# Substitutions in a minibinder designed against a bacterial response regulator

The target was a bacterial response regulator containing a CheY-like receiver domain and an HTH DNA-binding domain; the sequence used may cover only part of it.

Target sequence: MDAWHLIWHDLQNWLHRKRLFAMDLEAYRALHLVAERQQRSPGEVASQLFEQAAQEQDAQAWTLRCWEHLSPRQKQITAHICRGDSNRQMALQLNISQTTVKSHVEIILRKFGVGNRVALRVLLSPWDLSAYL

Starting binder sequence: DIKPKNESNPEIFREIVQIYREEFRRAKKEGDEEVIEEVRDFARFIRKLERKYLRKMDDPEVKELIKFIESFIEEVEQ

Structure prediction before any mutation:
Amino acid sequence: MDAWHLIWHDLQNWLHRKRLFAMDLEAYRALHLVAERQQRSPGEVASQLFEQAAQEQDAQAWTLRCWEHLSPRQKQITAHICRGDSNRQMALQLNISQTTVKSHVEIILRKFGVGNRVALRVLLSPWDLSAYL
Amino acid sequence: DIKPKNESNPEIFREIVQIYREEFRRAKKEGDEEVIEEVRDFARFIRKLERKYLRKMDDPEVKELIKFIESFIEEVEQ
Repeated sequence: MDAWHLIWHDLQNWLHRKRLFAMDLEAYRALHLVAERQQRSPGEVASQLFEQAAQEQDAQAWTLRCWEHLSPRQKQITAHICRGDSNRQMALQLNISQTTVKSHVEIILRKFGVGNRVALRVLLSPWDLSAYL
Repeated sequence: DIKPKNESNPEIFREIVQIYREEFRRAKKEGDEEVIEEVRDFARFIRKLERKYLRKMDDPEVKELIKFIESFIEEVEQ
């Protein structure tokens, strides 16, 4: 019996509660269609779908899919976020404005379905992004 | 394109706690109350995980992780 499997499951459930607040309009509409068809609340359906997607292999595939949808610049910015760099540090290092960095960060967070940089850093913590620094 | 890190479960968990510790310190400097509250909520959750699972493990690596976790919790609760 591997207690780490249970630990990761509980952590992923805790983190997934944050993702529900970053859901875009298309995902929101799809969730409501499923909930109406099943005669369940949207919250119940969302919780079930996140639990089903939280399996280790599904999480890796989902993360890679999100990563592949990033532009080359967004991959660089994501790597810097995961290193702990501030928007100011990224702007200086990448020779772009802080406003441009902030716009990319907002898009990156949306593409990964996370609400803030902390959640993004945690989601990507198992991955080596050093090639993009 | 990107590849997973080759780390043990206690090492991965330690890194996650360290991310929250770093974000707490940044948030304190910047006055970001929303992130401060999020980190404190994480600390309460981690304390539950520690009691539920980690303290029951007989593993030196986990014992060191518990010390690291408790140091984090103390920092964010003061």

All structures were computed, and the effect of each substitution was inferred from those predictions, not measured.

## 1. Binder position 2

The first variant had tryptophan in place of Ile2, an N-terminal loop residue lying against target Leu64, Trp67, Trp127, Leu129 and Tyr132. Computationally, it bound less well than the template (the best design so far, here the starting sequence). The indole reached target Thr63 and Leu124 but lost Tyr132, suggesting that this hydrophobic pocket suited a smaller side chain.

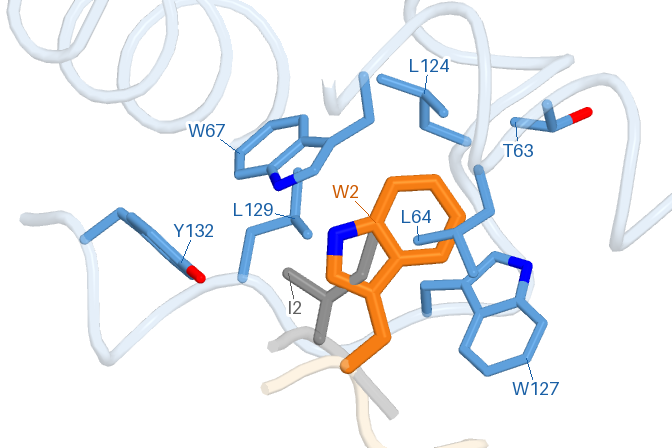
Tryptophan (orange) in place of Ile2 (gray), with target residues in blue, including Leu64, Trp67, Trp127 and Tyr132. Each close-up shows one of several predicted models, with close polar atoms joined by dashes; only those that persist from model to model count as bonds in the text.

## 2. Binder position 10

Alanine was put in place of Pro10, which touched target Trp4 from the start of helix 1. In the prediction, this variant looked like a better binder and became the template. Alanine kept the Trp4 contact, while binder Ile12 gained target Ser125 and Pro126. Removing proline's rigid ring may have let the helix settle differently.

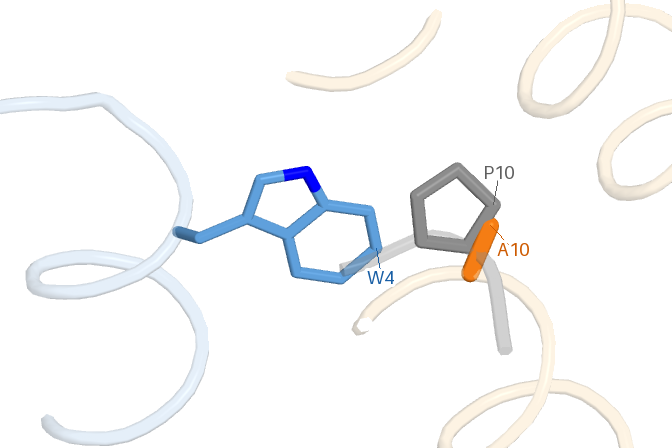
Alanine in place of Pro10, beside target Trp4.

## 3. Binder position 38

Tyrosine was introduced in place of Glu38, a helix 2 residue hydrogen-bonded to target Asn116. The model suggested that affinity was much lower than the template's. The ring met target Trp14, Asn116 and Val118, but the hydrogen bond was gone; in this setting, the added packing apparently did not compensate.

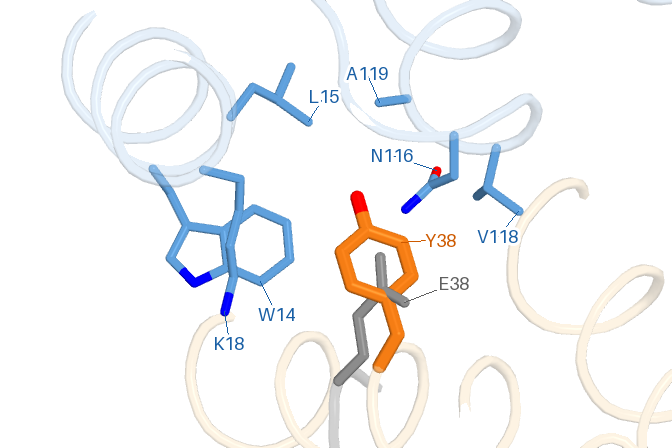
Tyrosine in place of Glu38, near target Trp14, Asn116 and Val118.

## 4. Binder position 20

Phenylalanine in place of Tyr20 removed the hydroxyl from a helix 1 residue resting on target Trp14, Val118 and Val122. Applied to the template, it yielded a far looser predicted binder. The ring kept its partners, although binder Asp41 lost target Trp14. The hydroxyl may have helped organize this region, but no hydrogen bond from it to the target was evident.

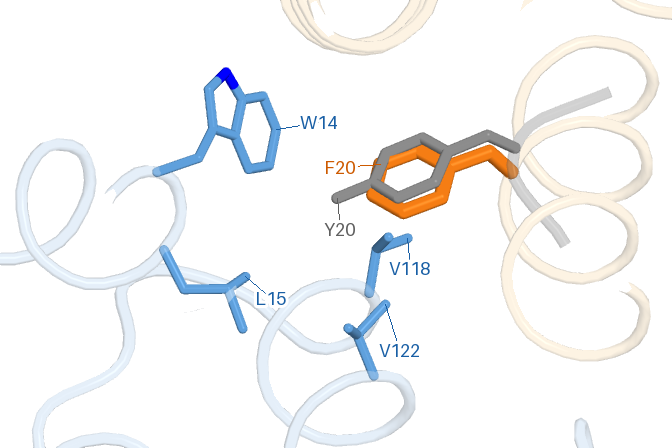
Phenylalanine in place of Tyr20, near target Trp14, Val118 and Val122.

## 5. Binder positions 20 and 38

Phenylalanine in place of Tyr20 was combined with tyrosine in place of Glu38, altering neighbors of target Val118 and Asn116, respectively. When this pair was tried, modelled binding dropped below the template's. Both rings touched target Trp14 and Val118. The loss was smaller than with either substitution alone, so their effects did not appear additive.

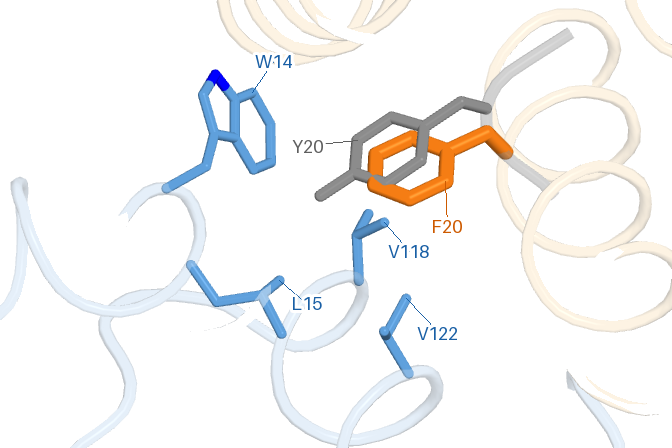
Phenylalanine in place of Tyr20, with target Trp14, Leu15, Val118 and Val122.

## 6. Binder position 35

Isoleucine was placed in helix 2 in place of Val35, which had no consistent target contact. Were the template to adopt it, no appreciable change in binding would be expected, and it was not retained. The longer side chain only grazed target Asn116, probably burying little extra surface.

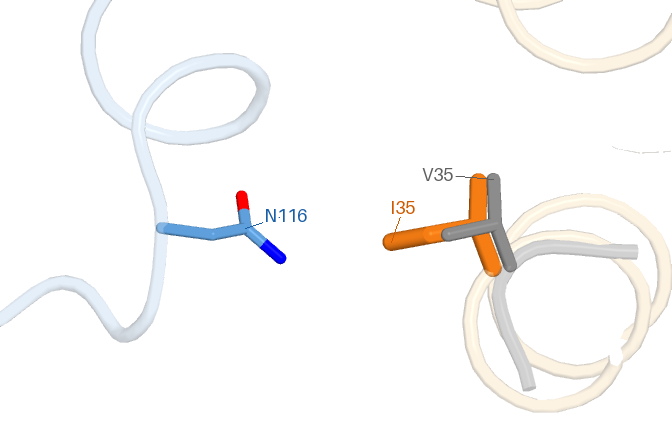
Isoleucine in place of Val35, near target Asn116.

## 7. Binder positions 20 and 48

Phenylalanine in place of Tyr20, beside target Trp14, Val118 and Val122, was paired with tyrosine in place of Lys48, which had no regular partner on the target. Computationally, this binder compared unfavorably with the template. Tyr48 only brushed target Asp10, and binder Asp41 again lost target Trp14. Given variant 4, the missing hydroxyl was the likelier cause.

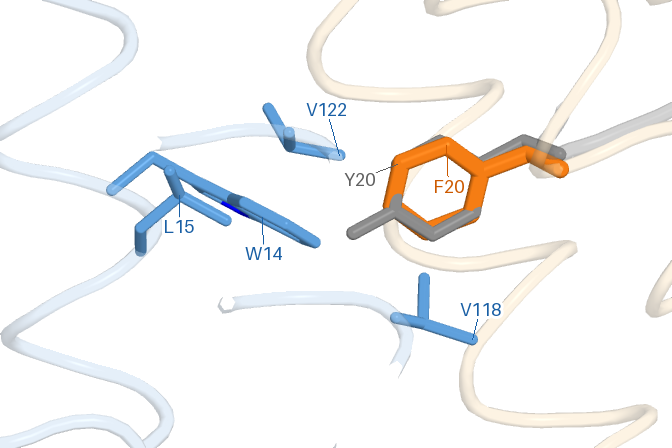
Phenylalanine in place of Tyr20, shown against target Trp14, Val118 and Val122.

## 8. Binder positions 1 and 14

This variant carried serine in place of Asp1 and tryptophan in place of Arg14. Asp1 lay near the like-charged target Glu68 and made a backbone hydrogen bond with target Tyr132; Arg14 did not engage the target. The variant looked like a worse binder than the template in the model. Serine scarcely reached Tyr132, and the new tryptophan found no partner. Neither substitution could be blamed individually from this comparison.

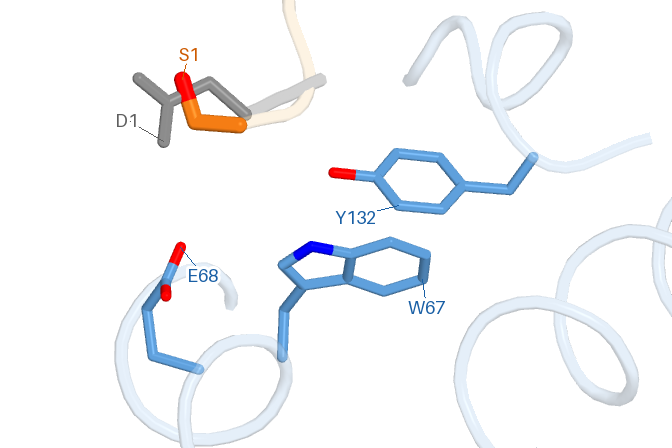
Serine in place of Asp1, near target Trp67, Glu68 and Tyr132.

## 9. Binder positions 12 and 40

Glutamine in place of Ile12 was accompanied by lysine in place of Arg40. Ile12 touched target Trp8, Ser125 and Pro126, whereas Arg40 had no persistent target contact. The model suggested much higher affinity, and this variant became the template.

Gln12 kept only Trp8, and Lys40 stayed clear of the target. Binder Glu22 and Glu23 regained salt bridges to target Arg121 and Arg117, respectively, but these had also returned in variant 8 and so could not alone explain the gain. A polar residue may have suited position 12, although neither substitution was tested separately.

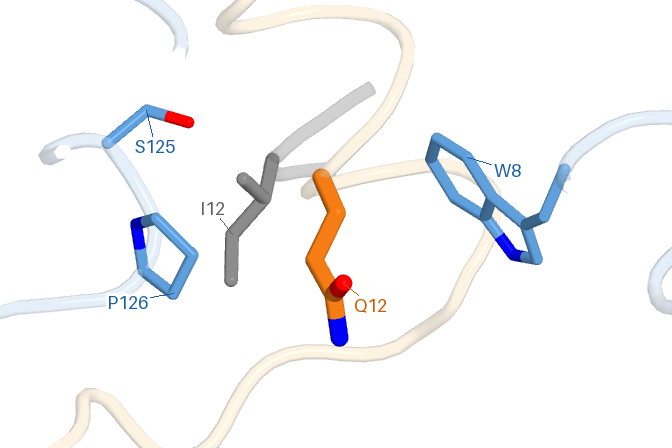
Glutamine in place of Ile12, with target Trp8, Ser125 and Pro126.

## 10. Binder position 16

Methionine was put in place of Ile16, which sat against target Trp8 and Val122. The substitution yielded a much looser predicted binder than the template. Methionine exchanged Trp8 for target Leu11, and binder Glu23 lost its salt bridge to target Arg117. The longer, flexible chain may have seated helix 1 less well than branched isoleucine.

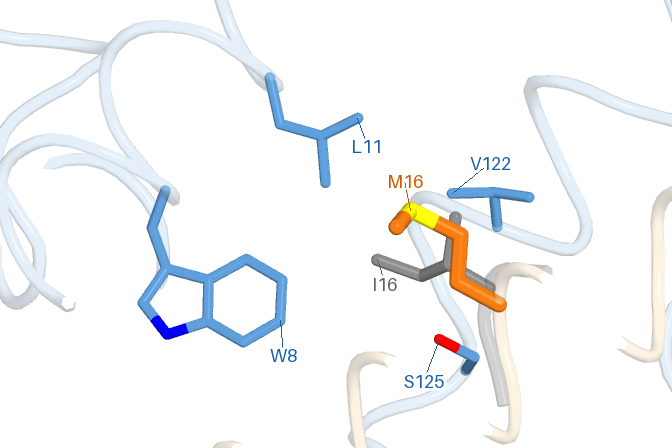
Methionine in place of Ile16, among target Trp8, Leu11 and Val122.

## 11. Binder position 1

Serine in place of Asp1 was next examined alone. Asp1 now formed a salt bridge with target Lys75 and a hydrogen bond with target Tyr132. With serine, modelled binding held about steady, and the template was kept. Only a faint Tyr132 contact remained, implying that these terminal interactions contributed little. This hinted that position 14 caused the loss in variant 8, although the template had since changed.

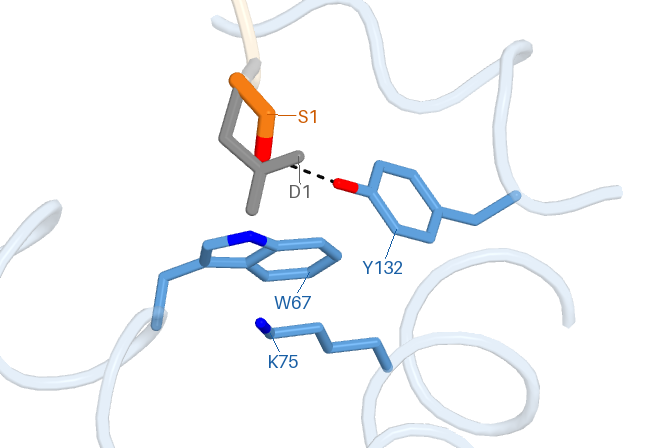
Serine in place of Asp1, near target Trp67, Lys75 and Tyr132.

## 12. Binder positions 35 and 38

Isoleucine in place of Val35, which now grazed target Val118, was combined with tyrosine in place of Glu38, the hydrogen-bond partner of target Asn116. Were the template to take on both, predicted binding would be essentially unchanged; neither was retained. Both residues packed against Asn116 and Val118, and tyrosine also reached target Trp14 and Lys18. Either this extra packing or the newer template may have offset the penalty seen in variant 3.

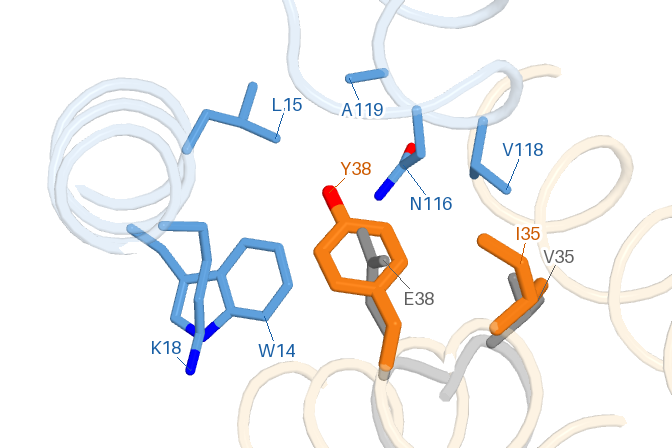
Isoleucine in place of Val35 and tyrosine in place of Glu38, near target Trp14, Lys18, Asn116 and Val118.

## 13. Binder position 13

Leucine was introduced in place of Phe13, which contacted target Trp4, Ile7 and Trp8. Computationally, this binder performed comparably to the template, which was kept. Leucine held both tryptophans, while binder Leu49 picked up Ile7. Hydrophobic bulk therefore seemed sufficient without an aromatic ring.

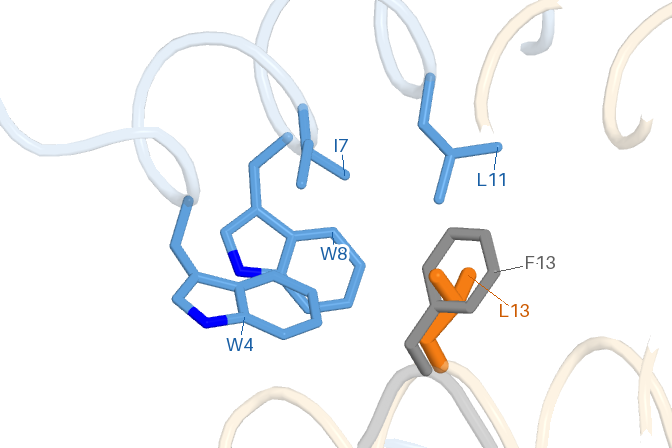
Leucine in place of Phe13, with target Trp4, Ile7 and Trp8.

## 14. Binder positions 5 and 45

This variant had tyrosine in place of both Lys5 and Phe45. Lys5 lay along target Pro126 to Asp128 and hydrogen-bonded to the Ser125 and Pro126 backbone; Phe45 covered target Asp10, Leu11 and Trp14. In the prediction, it looked like a far worse binder than the template. Tyr5 lost the Ser125 bond, while Tyr45 formed hydrogen bonds to Asp10 and the Leu11 backbone. Losing the lysine amine or burying a hydroxyl could each have been costly.

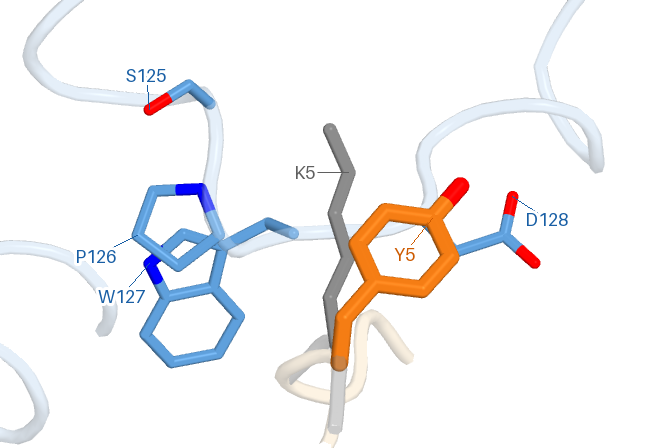
Tyrosine in place of Lys5, beside target Ser125, Pro126, Trp127 and Asp128.

## 15. Binder position 48

Tyrosine in place of Lys48, a helix 2 residue without lasting target contact, was examined alone. The model suggested that affinity stayed about where it was, and the template was unchanged. The ring again only brushed target Asp10, consistent with position 20 having driven the loss in variant 7.

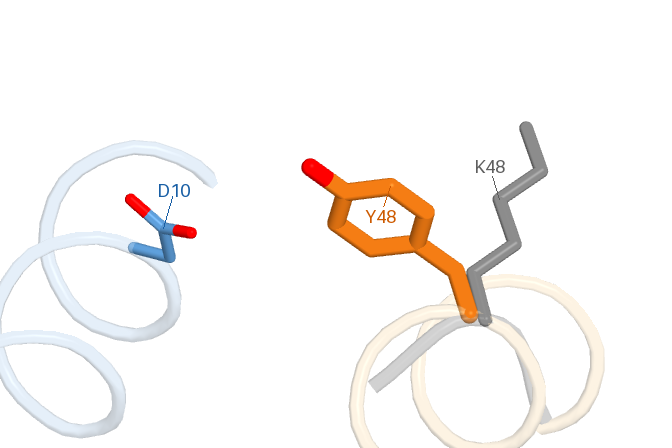
Tyrosine in place of Lys48, near target Asp10.

## 16. Binder positions 13 and 20

Leucine in place of Phe13, on target Trp4, Ile7 and Trp8, was paired with asparagine in place of Tyr20, on target Val118 and Val122. Together they yielded a looser predicted binder than the template. Leucine kept the tryptophans, but asparagine hardly reached the valines. Because leucine alone had been neutral, the short polar residue probably accounted for the loss.

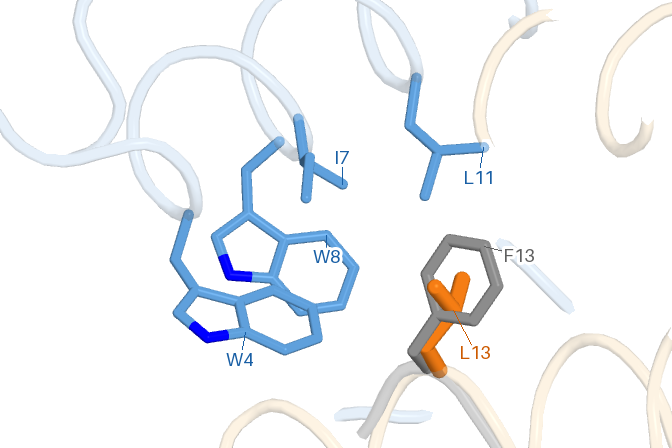
Leucine in place of Phe13, shown with target Trp4, Ile7, Trp8 and Leu11.

## 17. Binder positions 4 and 5

Phenylalanine in place of Pro4, which rested on target Trp127, was combined with glutamine in place of Lys5, which hydrogen-bonded to the target Ser125 and Pro126 backbone. With this pair, modelled binding dropped sharply below the template's. Phenylalanine added target Gln60 and Pro126, but glutamine lost Trp127 and the Ser125 bond. That bond had also vanished in variant 14, implicating the lysine, although removing proline may have loosened the loop.

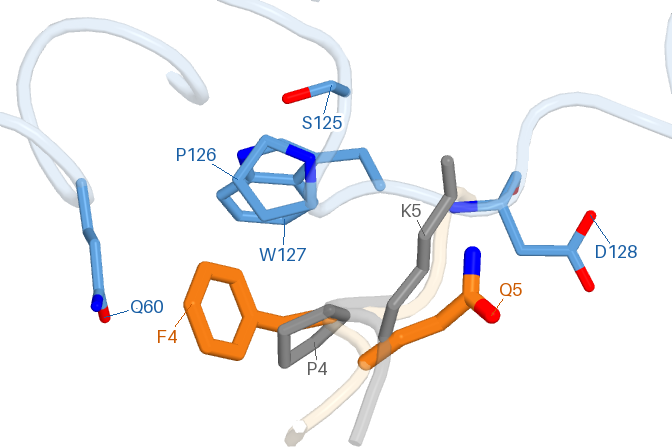
Phenylalanine in place of Pro4 and glutamine in place of Lys5, with target Gln60 and Ser125 to Asp128.

## Final design and target preferences

Variant 9 was the best overall, carrying alanine in place of Pro10, glutamine in place of Ile12 and lysine in place of Arg40. Its interface was confidently modelled, and it was predicted to bind far better than the starting design.

Final binder sequence: DIKPKNESNAEQFREIVQIYREEFRRAKKEGDEEVIEEVKDFARFIRKLERKYLRKMDDPEVKELIKFIESFIEEVEQ

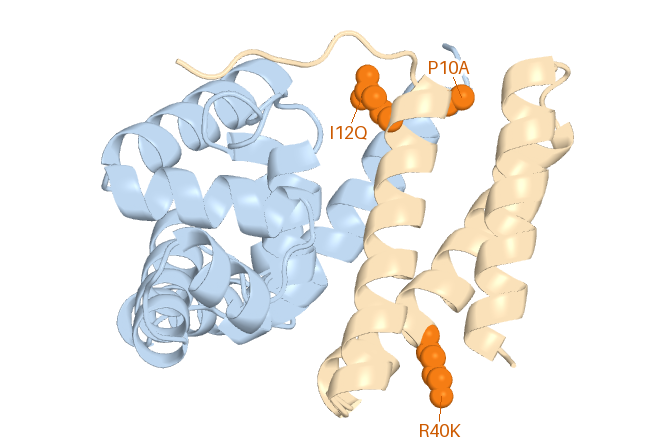
The final complex, with the target pale blue, the binder pale orange and side chains differing from the start as orange spheres.

The predictions favored well-fitted hydrophobic side chains on the binder: Ile2 in the pocket around target Trp67 and Trp127, Ile16 against Trp8 and Val122, Tyr20 over Val118 and Val122, and phenylalanine or leucine at position 13 against Trp4 and Trp8. Alanine was preferred to proline at position 10. Paired substitutions also supported, less directly, Gln12 with Lys40, Pro4 and Lys5 along the target's Ser125 to Asp128 stretch, and Phe45 over target Leu11 and Trp14. Acidic Glu22 and Glu23 complemented target Arg117 and Arg121, but were never varied.

Binder positions 1, 35 and 48 tolerated the substitutions tried without predicted benefit. The predictions argued against tryptophan at position 2, methionine at 16, phenylalanine or asparagine at 20, tyrosine alone at 38 and, tentatively, replacing Lys5. Larger side chains that reached more of the target did not improve predicted binding.